Designing a minibinder against a phosphopantetheine attachment protein

A serine at the start of a helix marks this site, in the motif where carrier proteins typically receive their phosphopantetheine arm. The target is a phosphopantetheine attachment protein from Paenibacillus elgii, and the binder has 70 residues. All structures and outcomes here are computed, not measured in a laboratory.

Target sequence: MLEERKDIRDSVLQILKEIISVDDAINRDDFLGEHGLDSIKAVSLIVSLEEHFDITFDDGELLFENFSSINNIQEMINKKFEDKSF

Starting binder: SPERARLMAQAEDVLARLQKALRETEDEEEIAELKFLIKNVKKIMVFLDNGEPIDLDQIKKIFDGMEAAV

Here is the predicted structure of the unmutated complex.
């Protein structure tokens, strides 16, 4: 469980590095909008996350605030994995 | 907003064109590219519909580029 969460965080960070300028020092609660994430880049991020983790976010979940920090992104992904493991 | 509505209509047209192109191609690389573009257009449409703050000029340029490619 905890090791799977670390794997998710590491993958999220690698995907983010392809889209915006962030480094390994970024904190999980840092606002990604200050690091160059906007709504258009968030769309690219969402598509990349769905492909990498083999998940689909609901339309109501497609709000910038849900993807505005690593912690928020990880929570969104964890929610989808919890649905799968039922 | 009238601009969001115009972009929404443009997005529906772009989506229909991409879906037609997807049905007509057998090339695996083109299939992957079209599927990626379709996913992006659908997500943009959801952001527009949700009222999310998004750069409408940049979206128009993206949609114009897709229309020129198909």
């Amino acid at each position: 469980m905890l090791e799977e969460r670390k794997d998710i965080r590491d993958s999220v960070l690698q995907i983010l590095k392809e889209i915006i300028s962030v480094d390994d020092a970024i904190n999980r609660d840092d606002f990604l909008g200050e690091h160059g994430l906007d709504s258009i880049k968030a769309v690219s991020l969402i598509v990349s996350l769905e492909e990498h983790f083999d998940i689909t976010f609901d339309d109501g979940e497609l709000l910038f605030e849900n993807f505005s920090s690593i912690n928020n992104i990880q929570e969104m992904i964890n929610k989808k994995f919890e649905d799968k493991s039922f | 907003s009238p601009e969001r509505a115009r972009l929404m209509a443009q997005a529906e047209d772009v989506l229909a064109r991409l879906q037609k192109a997807l049905r007509e191609t057998e090339d695996e690389e083109e299939i992957a590219e079209l599927k990626f573009l379709i996913k992006n257009v659908k997500k943009i449409m959801v952001f527009l519909d949700n009222g999310e703050p998004i750069d409408l000029d940049q979206i128009k340029k993206i949609f114009d580029g897709m229309e020129a490619a198909v």

The binder meets the target through its second and third helices and the loop between them. Every change is made in the binder, and each variant is built on and compared with the best design so far.

What do Asn40Leu and Asp49Ala do? Both sit in helix 2, where Asn40 touches target Val43 and Asp49 has no lasting contact. Prediction: The variant is expected to be a stronger binder, and both changes carry forward. Leu40 meets target Val43 and Ser44, and binder Phe47 gains target Leu63. Leucine plausibly suits the greasy valine, though the two changes cannot be separated.

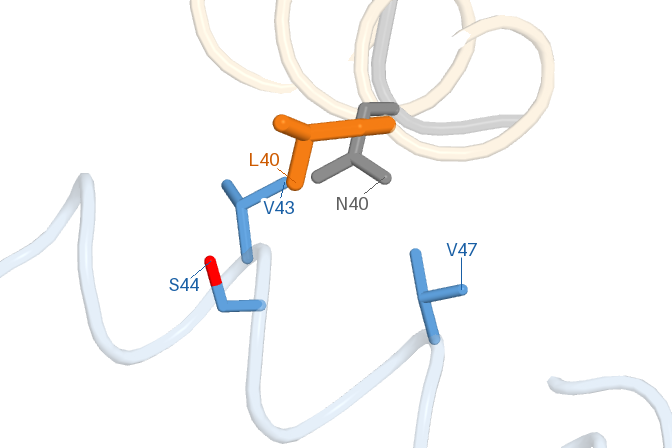
Asn40Leu near target Val43, Ser44 and Val47, with the old side chain gray, the new one orange and target residues blue. In every panel, a dashed line is a polar contact in that particular model; the text counts only contacts that most of the models share.

How does Glu26Thr fare? Glu26 lies in a loop, without steady target contact. Prediction: Binding is expected to be about the same, and the change is dropped. Thr26 also stays clear of the target.

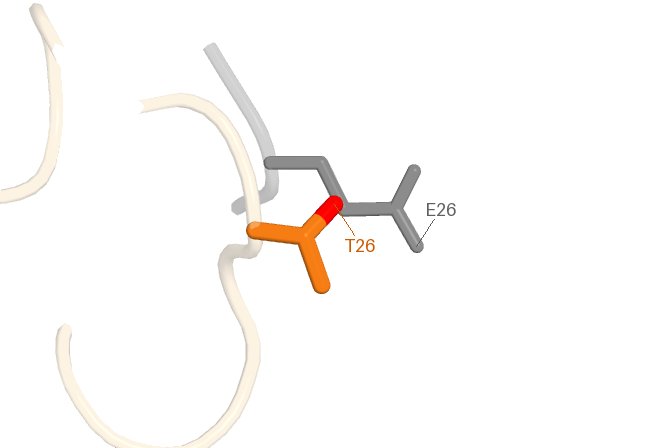
Glu26Thr, with no target residue near enough to draw.

What about Leu40Pro? Leu40 rests against target Val43 and Ser44. Prediction: A weaker binder is expected. Pro40 only grazes target Val43 and Val47, and binder Phe36, Lys43 and Phe47 also lose contacts. Proline lacks a backbone amide hydrogen and probably distorts helix 2.

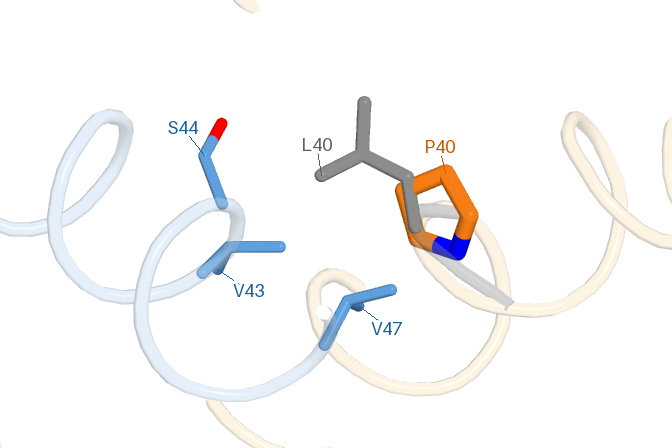
Leu40Pro near target Val43, Ser44 and Val47.

What follows from Lys43Thr with Glu52Trp? Lys43, in helix 2, lies along target Val43, Ile46 and Leu62 and forms a salt bridge with target Glu50. Glu52, in the loop, touches target Leu63 and hydrogen bonds to the backbone of target Phe64. Prediction: This is expected to be a much weaker binder. Thr43 keeps only target Val43, and binder Lys39 loses its salt bridge to target Glu51. Trp52 covers target Leu62, Leu63 and Phe64, but that apparently cannot offset the losses.

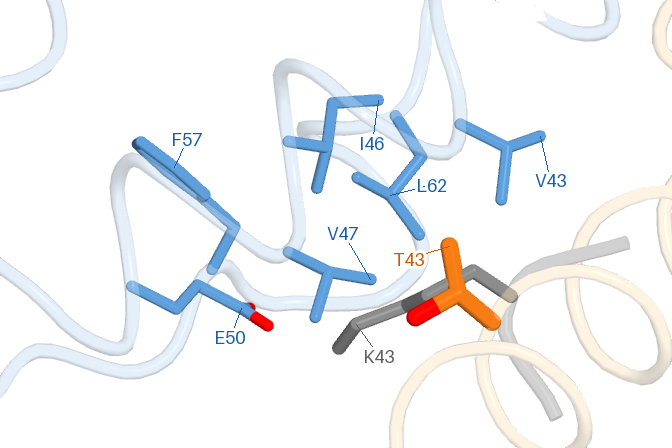
Lys43Thr near target Val43, Ile46, Glu50 and Leu62.

How do Leu40Phe and Lys43Gln compare? Leu40 touches target Val43 and Ser44, while Lys43 spans target Val43, Ile46, Leu62 and Glu50. Prediction: Again, a much weaker binder is expected. Phe40 loses target Ser44. Gln43 loses target Ile46 and trades the salt bridge for a hydrogen bond. The missing charge may matter, as may the bulky ring.

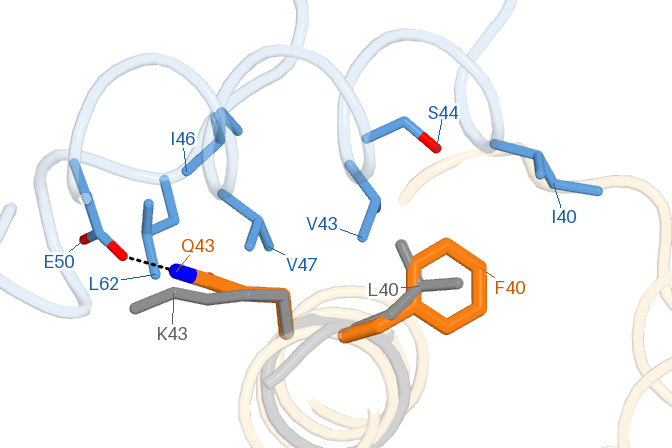
Leu40Phe and Lys43Gln near target Val43, Ser44, Ile46, Glu50 and Leu62.

What happens with Ile44Met and Pro53Gln? Ile44, in helix 2, touches target Val43, and the backbone of loop residue Pro53 hydrogen bonds to target Ser39. Prediction: The pair is expected to give a weaker binder. Both contacts survive, so the interface offers no clear explanation. The new residues may simply be too flexible.

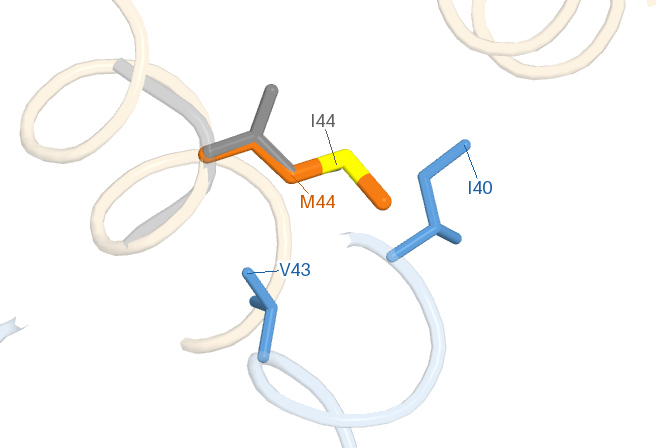
Ile44Met near target Ile40 and Val43.

What does Ile59Val do? Ile59, in helix 3, leans on target Ile40. Prediction: The variant is expected to be a stronger binder and becomes the best design so far. Val59 touches the same residue, so the contacts do not explain the gain. One carbon fewer may allow an easier fit.

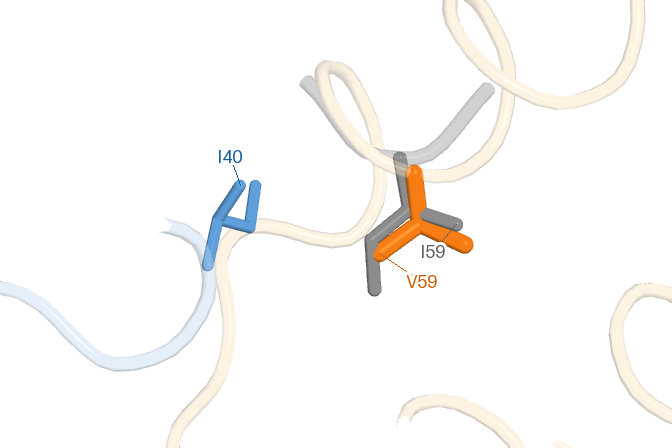
Ile59Val beside target Ile40.

What about Leu40Met with Val46Ala? Leu40 meets target Val43 and Ser44, and Val46, also in helix 2, meets target Asp59 and Leu62. Prediction: A far weaker binder is expected, with no reliable placement on the target. Methionine is more flexible and alanine smaller, and either could loosen the packing.

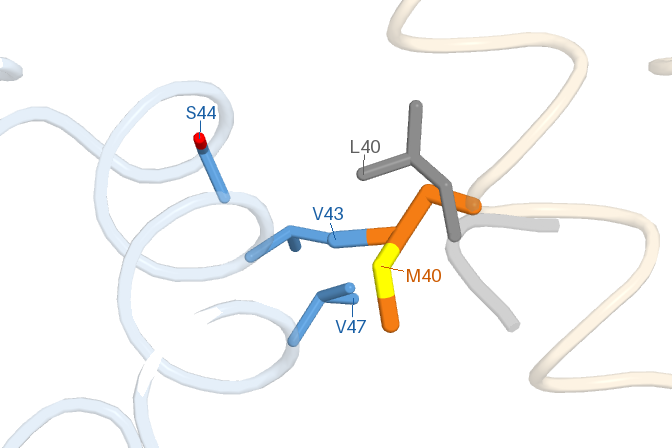
Leu40Met near target Val43, Ser44 and Val47.

How do Phe36Asn and Phe47Met fare? In helix 2, Phe36 covers target Val47, and Phe47 nestles among target Ser39, Val43, Ile46, Leu62, Leu63 and Phe64. Prediction: This variant is expected to be a much weaker binder, and its position is uncertain. Removing both rings probably strips away much of the hydrophobic contact, though their separate shares are unknown.

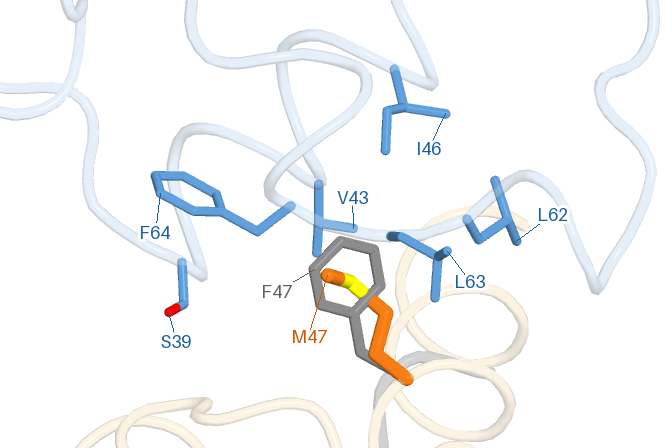
Phe47Met among target Ser39, Val43, Ile46, Leu62, Leu63 and Phe64.

What is the effect of Phe63Tyr? Binder Phe63, in helix 3, has no lasting target contact. Prediction: Expected binding is essentially unchanged, and phenylalanine stays. Tyr63 makes no steady contact either.

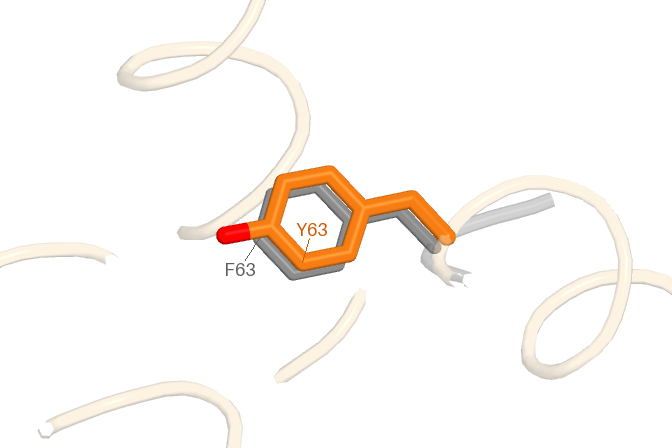
Phe63Tyr, with no target residue near enough to draw.

What comes of Leu40Arg with Glu52Asp? Leu40 touches target Val43 and Ser44, and Glu52 touches target Leu63 and the backbone of target Phe64. Prediction: The variant is expected to bind about equally well and is not kept. Arg40 retains target Val43, perhaps through its hydrocarbon stem. Asp52 hydrogen bonds to target Ser39, while binder Pro53 loses its bond there. Gains and losses may cancel.

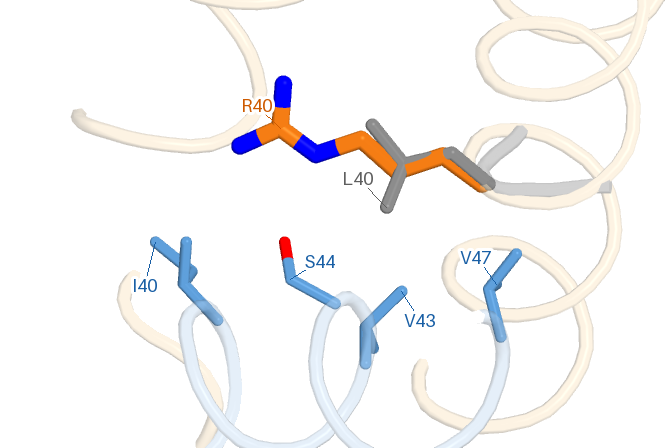
Leu40Arg near target Ile40, Val43, Ser44 and Val47.

What does Lys43Gln do alone? Lys43 crosses target Val43, Ile46 and Leu62 to pair with target Glu50. Prediction: It is expected to make a much weaker binder, which the model cannot place with confidence. This isolates the lysine, whose long nonpolar stem and charged tip seem to suit a greasy patch edged by an acid. Glutamine is shorter and neutral.

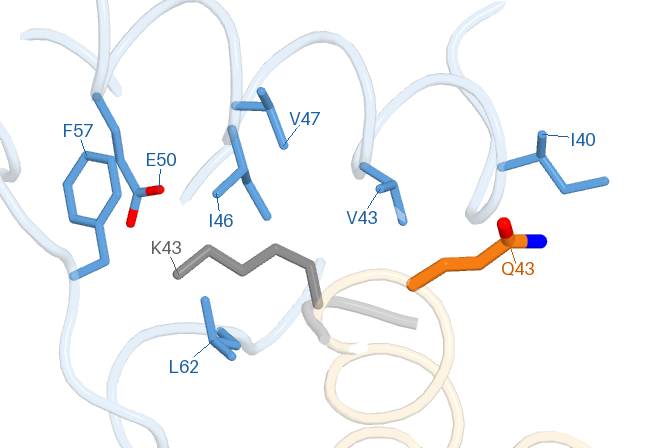
Lys43Gln near target Val43, Ile46, Glu50 and Leu62.

What about Val46Asn with Asp55Ile? Val46 sits against target Asp59 and Leu62, and loop residue Asp55 brushes target Ile40. Prediction: A much weaker binder is expected, without a dependable binding position. Polar asparagine may suit the target's leucine poorly, or isoleucine may upset the loop.

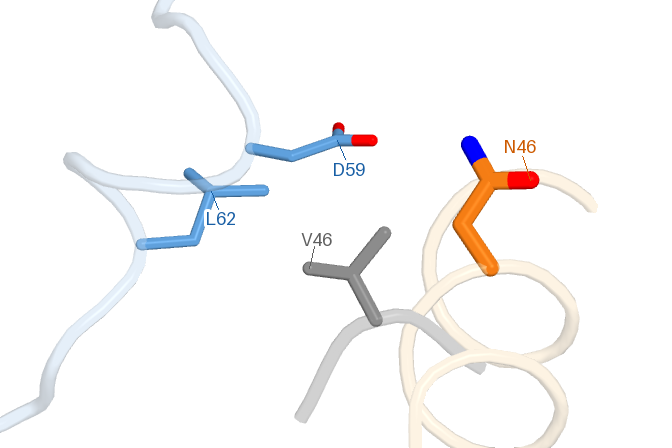
Val46Asn near target Asp59 and Leu62.

How do Val14Thr and Glu52Lys fare? Val14, in helix 1, has no steady target contact, while Glu52 meets target Leu63 and the backbone of target Phe64. Prediction: This is expected to be a stronger binder, and both changes carry forward. Lys52 lies against target Asp59 and Leu62, hydrogen bonds to their backbones and forms a salt bridge with the aspartate. Binder Asn50 also bonds to that aspartate, while binder Val46 draws away. Reversing the charge beside an acid is the likely benefit, although Thr14, still out of contact, could contribute.

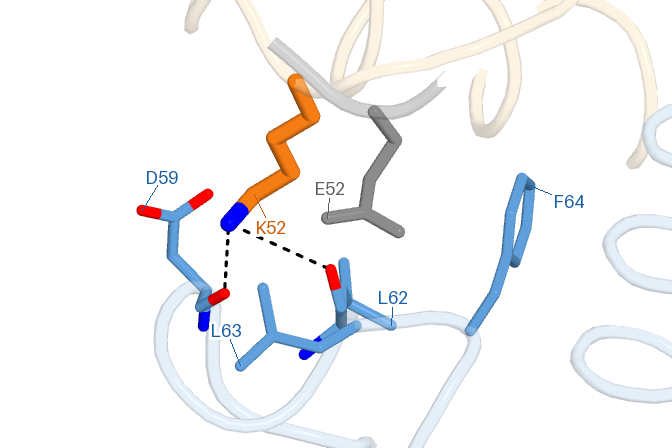
Glu52Lys near target Asp59, Leu62, Leu63 and Phe64.

What happens with Phe47Pro and Lys52Gln? Phe47 now touches target Val43, Leu62 and Phe64, and Lys52 engages target Asp59 and Leu62. Prediction: The result is expected to be a far weaker binder, with no trustworthy placement. Proline removes the ring and may bend the helix, while glutamine gives up the charge. Either could be responsible.

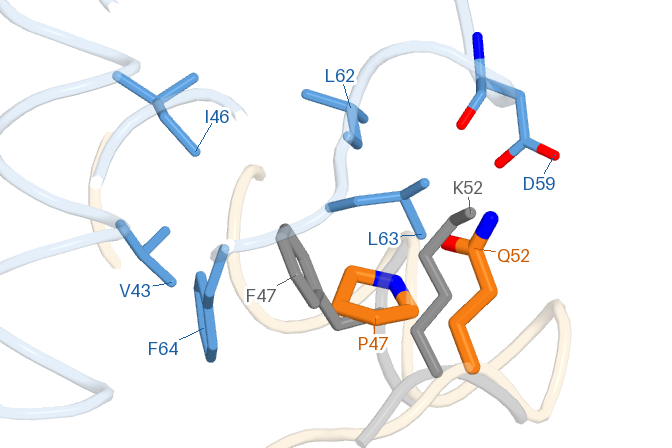
Phe47Pro and Lys52Gln overlaid near target Val43, Asp59, Leu62 and Phe64.

What do Leu40Val and Gln58Lys do? Leu40 contacts target Val43 and Ser44. Gln58, in helix 3, touches target Asp38 and hydrogen bonds to the backbone of target Ser39 and Ile40. Prediction: A much weaker binder is expected, and how it would sit is unclear. Glutamine can accept hydrogen bonds from the exposed amides at a helix start, which lysine's side chain cannot. Valine's shorter reach may also hurt.

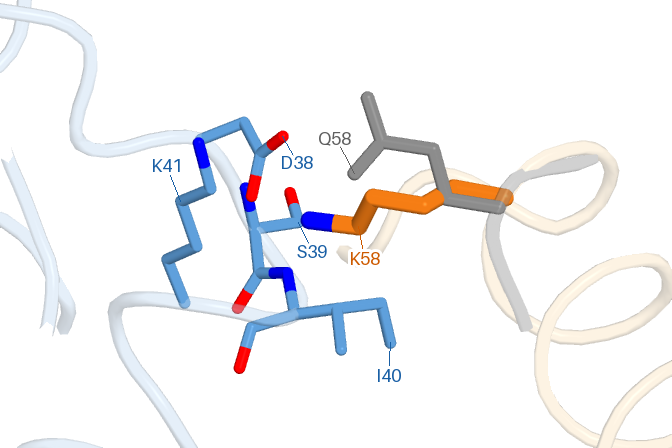
Gln58Lys overlaid near target Asp38, Ser39, Ile40 and Lys41.

What about Val46Thr? Val46 now only skims target Asp59 and Leu62. Prediction: This too is expected to be a much weaker binder. Thr46 has no steady contact, and binder Lys43 loses target Ile46 and Leu62. Threonine resembles valine in shape, so its polarity may unsettle the neighboring packing, but such light contact hardly explains so large an effect.

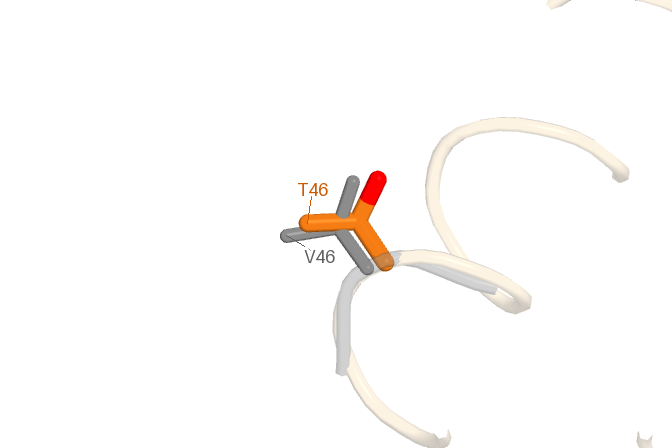
Val46Thr in an overlay, with no target residue near enough to draw.

The best design overall carries Val14Thr, Asn40Leu, Asp49Ala, Glu52Lys and Ile59Val. It is expected to be a much stronger binder than the start, and its interface is predicted with confidence.

Final binder: SPERARLMAQAEDTLARLQKALRETEDEEEIAELKFLIKLVKKIMVFLANGKPIDLDQVKKIFDGMEAAV

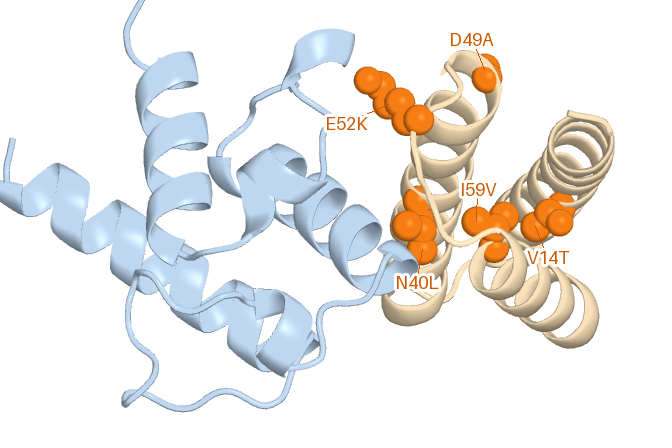
The final complex, with the target pale blue, the binder pale orange and side chains that differ from the start as orange spheres.

For this target, the predictions favor a hydrophobic center with positive charges around it. Binder Phe36, Leu40 and Phe47 cover target Val43, Val47, Leu62 and Phe64, while binder Ile44 and Ile62 meet target Ile40. Lysines at binder positions 39, 43 and 52 pair with target Glu51, Glu50 and Asp59, respectively, and binder Gln58 bonds to the backbone around target Ser39.

Single changes give the clearest guidance: the predictions favor lysine over glutamine at binder position 43, valine over threonine at 46, and valine over isoleucine at 59. Support for the aromatic rings, Lys52 and Gln58 comes from paired changes and is less certain. The predictions argue against proline in helix 2, a short or neutral side chain at binder position 43, and a polar one at 46, even though that position barely reaches the target.